# Mutating a minibinder against pyrroline-5-carboxylate reductase

The binder covers a patch of pyrroline-5-carboxylate reductase from Bacillaceae where a helix ends and turns into a loop. A leucine and a phenylalanine sit side by side there, bordered by accessible backbone groups and charged side chains.

Target sequence: MSKVVFIGAGRMAQSIIAGLTKQSHWSIVVSNNGNVNRLEEIEKKYGVQTTDSWKEEIDDAAVIVLAMPPEAHDSVLKELALFIDKQLVITVAAGIGPSYLEEALPEQTPVAWLMPNTAASKGKSMTLCAKGTHVEQAHESMLAQILASIGTAEIVSEEQVHTLTPITGSAPAFVYQMADCLIQPAKEAGISEQQARKLVADMIAGAAAMLQSGDDPQRLIDQVATPGGVTAAGLDVLEQHDFNSIMKQVIKACHDRSNNEKSKKDW

Starting binder, 82 residues: SAEERLERKREKARLRLRKLIRNLKRLLARNGGKNAPEIEAEIAKFQADLAALDGQGEAWVDRVMAQVAAAMERLVEIVRNQ

Helix 3 of the binder lays M72, L75, V76 and V79 over the hydrophobic patch at target L82 and F83, and its R80 forms a salt bridge with target E79. From helix 1, R16 and K19 pair with target D59, while R22 and N23 hydrogen-bond to the backbone around the end of the target helix.

Nothing here was measured: the structures are computed, and every statement about binding is inferred from them. Each trial mutates the parent, meaning the best design so far, and is compared with it. Residues belong to the binder unless marked as the target's.

1. L15A, R22K and L75A together are predicted to bind far more weakly than the starting design. The variant has no reliable bound arrangement, so only the old contacts offer clues. L15 lies against target D59 and L75 against target L82, while R22 hydrogen-bonds to the backbone of target A81, L82 and I84. Alanine probably leaves gaps, and lysine keeps arginine's charge without its broad array of hydrogen-bond donors.

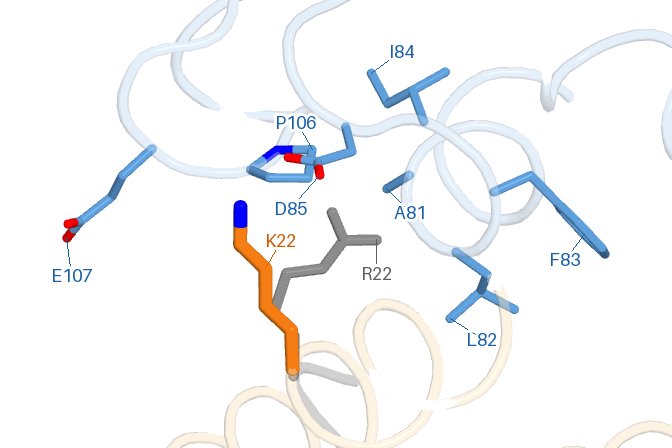
R22K, overlaid on the parent's pose near target A81, L82, I84 and P106, with the old side chain gray, the new one orange and target residues blue. The close-ups each come from a single predicted structure, whose polar contacts are dashed; the discussion ignores those that don't recur across predictions.

2. With K12I, K19S and L75R, predicted binding is again much weaker. The binder cannot be placed with confidence. In the parent, K12 only grazes target D59, but K19 forms a salt bridge with it and contacts target F83. Serine may be too short to do either job, and arginine at position 75 would bring a charge to the nonpolar target L82.

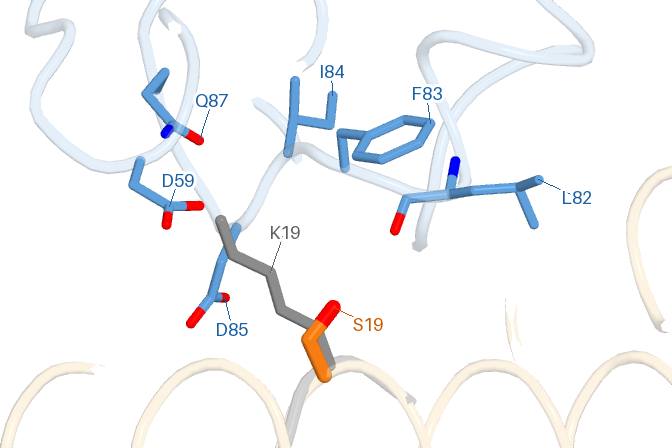
K19S, superimposed on the parent's pose beside target D59, F83 and D85.

3. The combination of K19F, M72Y and L75F is predicted to bind far more weakly. No dependable complex emerges. All three original residues pack against target L82 or F83, where aromatic rings might seem chemically suitable. Their bulk and rigidity may fit poorly, although the effects cannot be separated.

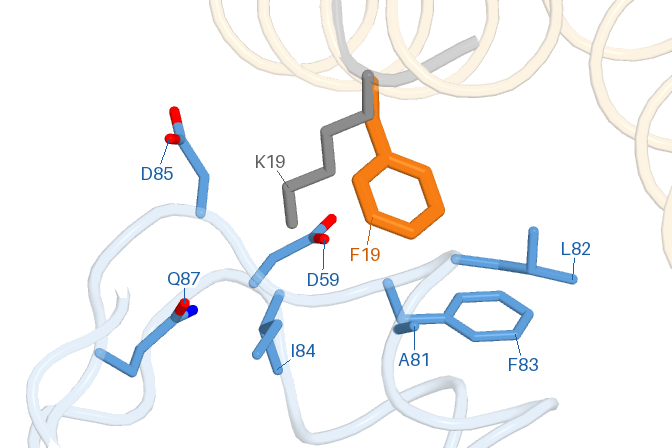
K19F, laid onto the parent's pose near target D59, L82 and F83.

4. A69F alone is predicted to bind more tightly, and this variant becomes the parent. Position 69 lies in helix 3 and makes no lasting contact with the target as either alanine or phenylalanine. The contacts therefore do not explain the gain.

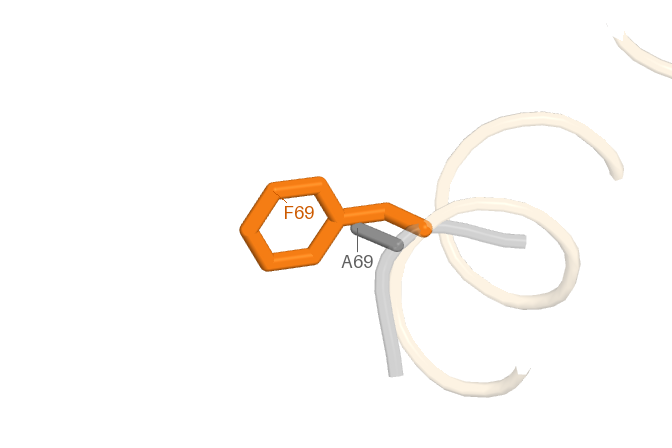
A69F, with no target residue near enough to be drawn.

5. Adding K19V, R26E and A29R in helix 1 tightens predicted binding, and all three are carried forward with A69F. V19 still packs against target F83 but gives up lysine's hydrogen bond to that residue's backbone, its salt bridge to target D59 and its contact with target D85. R26E removes a contact with target P106, and position 29 has no stable partner before or after. A compact nonpolar side chain may suit target F83, but no single mutation can take the credit.

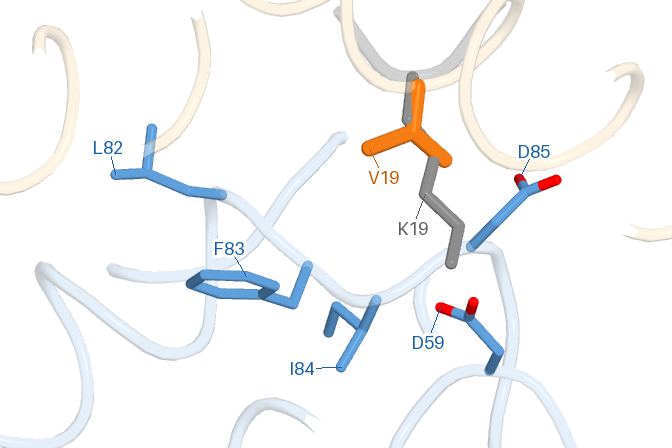
K19V beside target D59, F83 and D85.

6. R80F, near the end of helix 3, is predicted to bind far more weakly than the new parent. Phenylalanine rests against target S75 and E79 but cannot form arginine's salt bridge to the latter. L75 also loses its packing with target L82, and V76 with target K55. The charge pair appears to help seat the helix, despite the nearby positive charge of target K55.

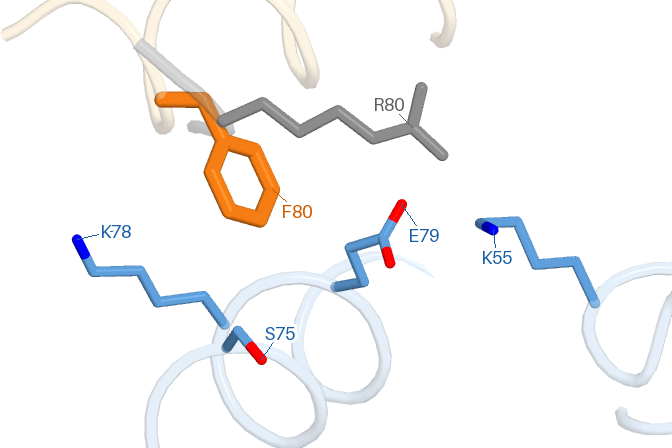
R80F among target K55, S75, K78 and E79.

7. Combining V76I, R80F and N81Y gives much weaker predicted binding. F80 meets target K78 and E79 without a salt bridge, I76 only brushes target L82 and F83, and V79 comes away from target L82. Position 81 makes no steady contact in either form. As in trial 6, replacing R80 coincides with looser packing along helix 3.

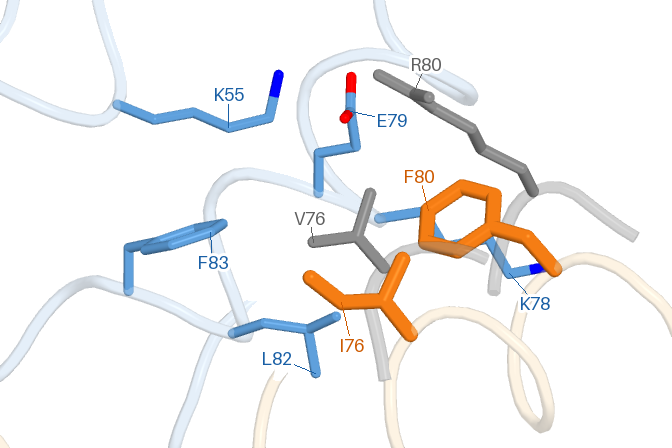
R80F and V76I with target K78, E79, L82 and F83.

8. The variant carrying K12E, R80E and Q82K is predicted to bind far more weakly. Each new side chain sits near a charge of its own sign: E12 by target D59, E80 by target E79 and K82 by target K78. Repulsion is a likely contributor, along with the lost salt bridge. The contacts of L75 with target L82 and V76 with target K55 also disappear.

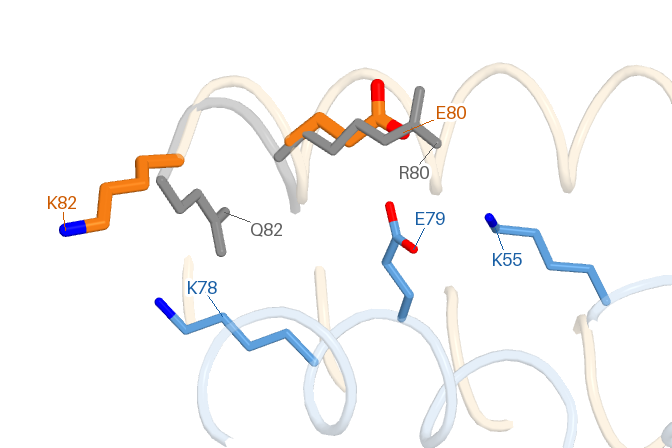
R80E and Q82K near target K55, K78 and E79.

9. R18K, R22Y and Q82H sharply weaken predicted binding. The variant's position on the target is uncertain. In the parent, R18 forms a salt bridge with target D85, R22 hydrogen-bonds to the backbone of target A81 and I84, and Q82 scarcely reaches target K78. Lysine could in principle keep the salt bridge, which makes R22Y the likeliest culprit, though this trial does not isolate it.

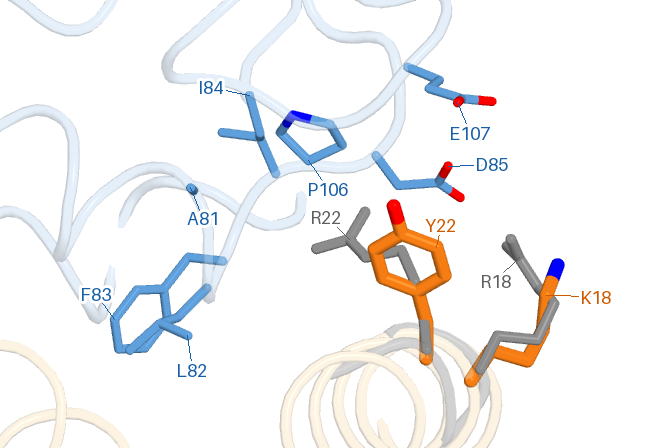
R22Y and R18K with target A81, I84, D85 and P106.

10. On its own, V76Q is predicted to bind much more weakly. Glutamine touches target K55, L82 and F83 just as valine does, but L75 no longer packs against target L82, nor R80 against target E79. A longer, polar side chain probably sits badly on this nonpolar patch and disturbs its neighbours. Keeping the same partners does not guarantee an equally good fit.

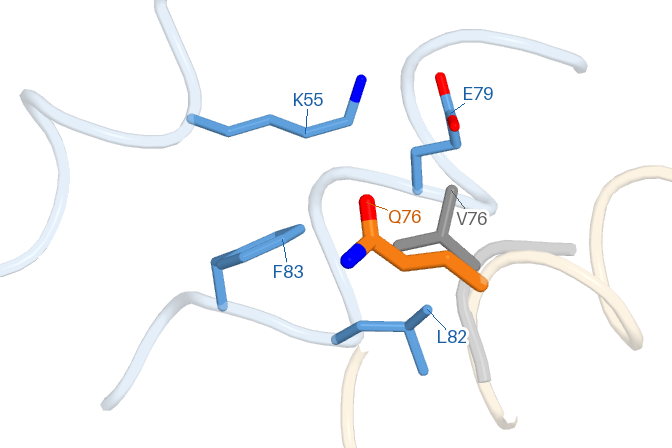
V76Q beside target K55, L82 and F83.

11. Predicted binding is far weaker with N35G, A70P and R80E. Glutamate at position 80 again faces the like charge of target E79, and V76 loses touch with target K55. Neither loop position 35 nor position 70 engages the target. Proline may still do harm by distorting helix 3, so the charge reversal need not be the whole cause.

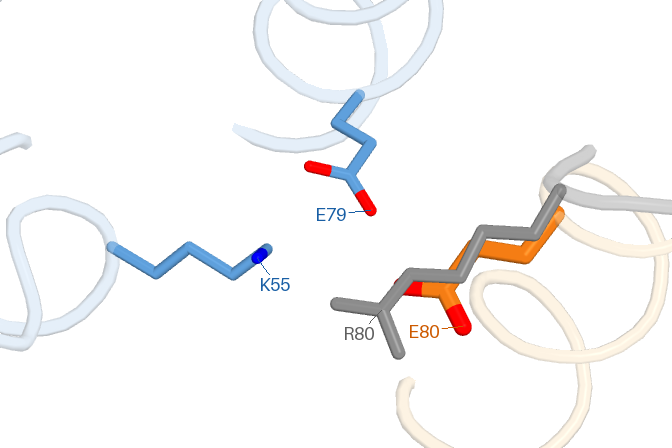
R80E with target K55 and E79.

12. L15K, V19I and R80F together are predicted to bind far more weakly. Whereas L15 packs against target D59 and D85, K15 merely skims the former. I19 keeps its contact with target F83 and adds target D85. F80 lacks the salt bridge, and helix 3 sheds the same packing as in trial 6. Since R80F alone causes a large loss, little can be concluded about the other two mutations.

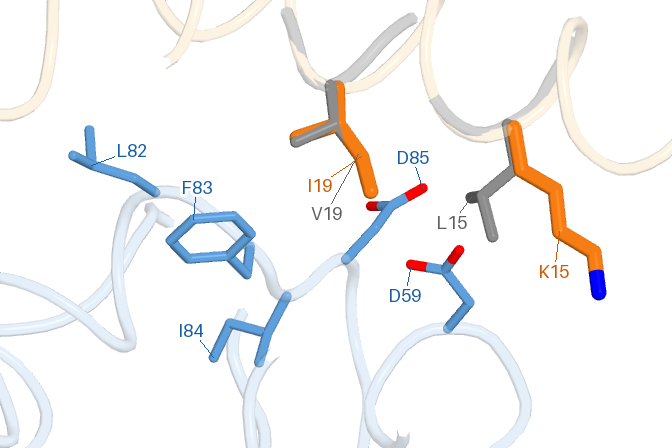
V19I and L15K near target D59, F83 and D85.

13. R22Y by itself makes predicted binding much weaker. No convincing bound arrangement remains. Arginine lies against target P106 while donating hydrogen bonds to the backbone of target A81 and I84. Carbonyl oxygens exposed at a helix end suit its positive, branched tip, which tyrosine probably cannot imitate. This mutation could account for the result of trial 9.

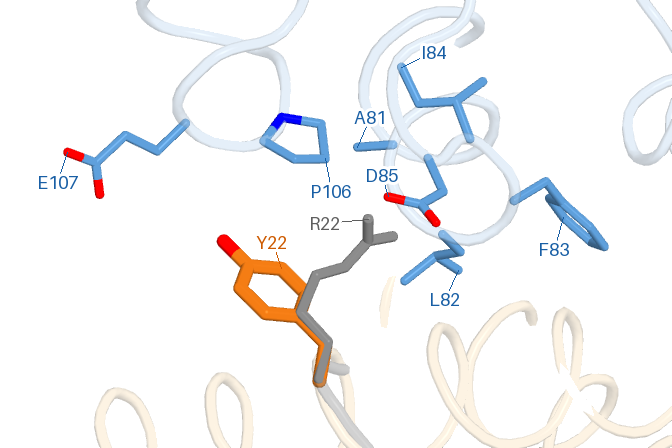
R22Y beside target A81, I84 and P106.

14. R30K leaves predicted binding essentially unchanged, and the parent is kept. Neither side chain makes a persistent target contact from this part of helix 1. A swap that preserves charge here would be expected to matter little.

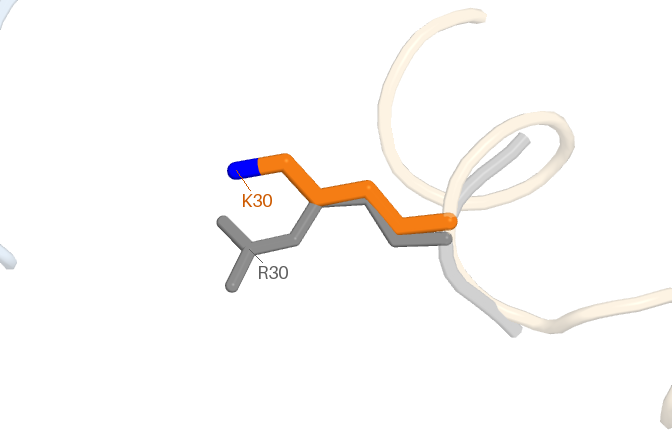
R30K, with no target residue within drawing distance.

15. With R16T, V76Y and R80K, the binder is predicted to bind far more weakly. T16 loses the salt bridge to target D59, and K80 loses the one to target E79, only grazing target K78. Y76 packs against target E79 and L82 but leaves target K55 and F83, while L75 and V79 both part from target L82. K12 gains a salt bridge to target D59 and a hydrogen bond to the backbone of target E56, apparently too little to compensate.

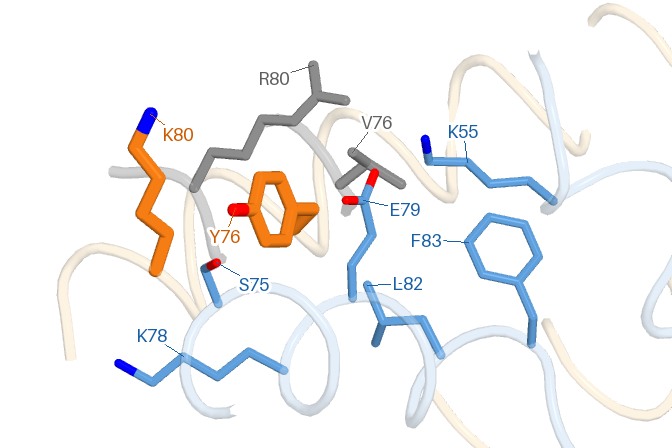
V76Y and R80K among target K55, K78, E79, L82 and F83.

16. V76I is predicted to bind about as tightly as the parent and is not carried forward. Isoleucine preserves the packing against target K55, L82 and F83, probably because it is branched and nonpolar like valine. This suggests that the loss in trial 7 owes more to R80F than to V76I.

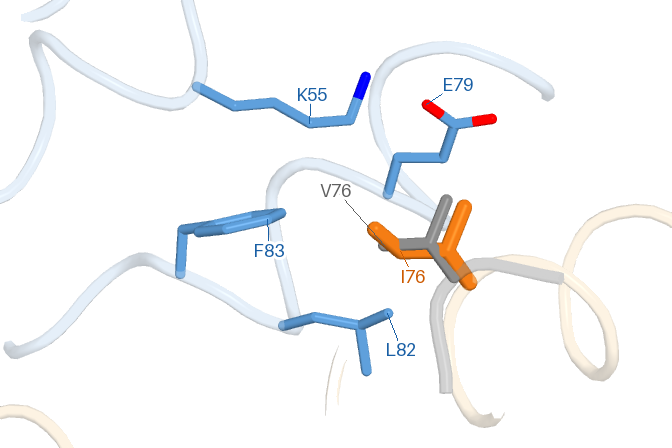
V76I next to target K55, L82 and F83.

The best design overall comes from trial 5. It carries K19V, R26E, A29R and A69F and is predicted to bind more tightly than the starting binder, with a confidently modelled interface.

Final sequence: SAEERLERKREKARLRLRVLIRNLKELLRRNGGKNAPEIEAEIAKFQADLAALDGQGEAWVDRVMAQVFAAMERLVEIVRNQ

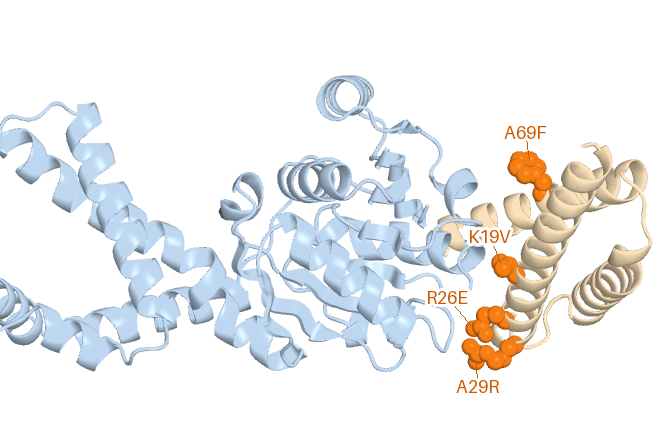
The final complex, with the target pale blue, the binder pale orange and side chains that differ from the start shown as orange spheres.

The predictions favor a binder that covers target L82 and F83 with nonpolar, nonaromatic side chains: V19, M72, L75, V76 and V79. Position 76 accepts valine or isoleucine but fares badly with glutamine. Every replacement of L75 accompanies a large predicted loss, though always alongside other mutations. F69 is favored without a direct contact to explain it.

Around this core, the predictions favor arginine at position 22, facing the backbone at the target's helix end, and at position 80, facing target E79. N23 adds a hydrogen bond to the backbone of target L82, and L15, R16 and R18 engage the acidic edge at target D59 and D85, although none of these is tested alone. The changes to avoid are aromatic replacements for R22 or R80, polar groups on the hydrophobic patch, and new charges that match those of their target neighbours.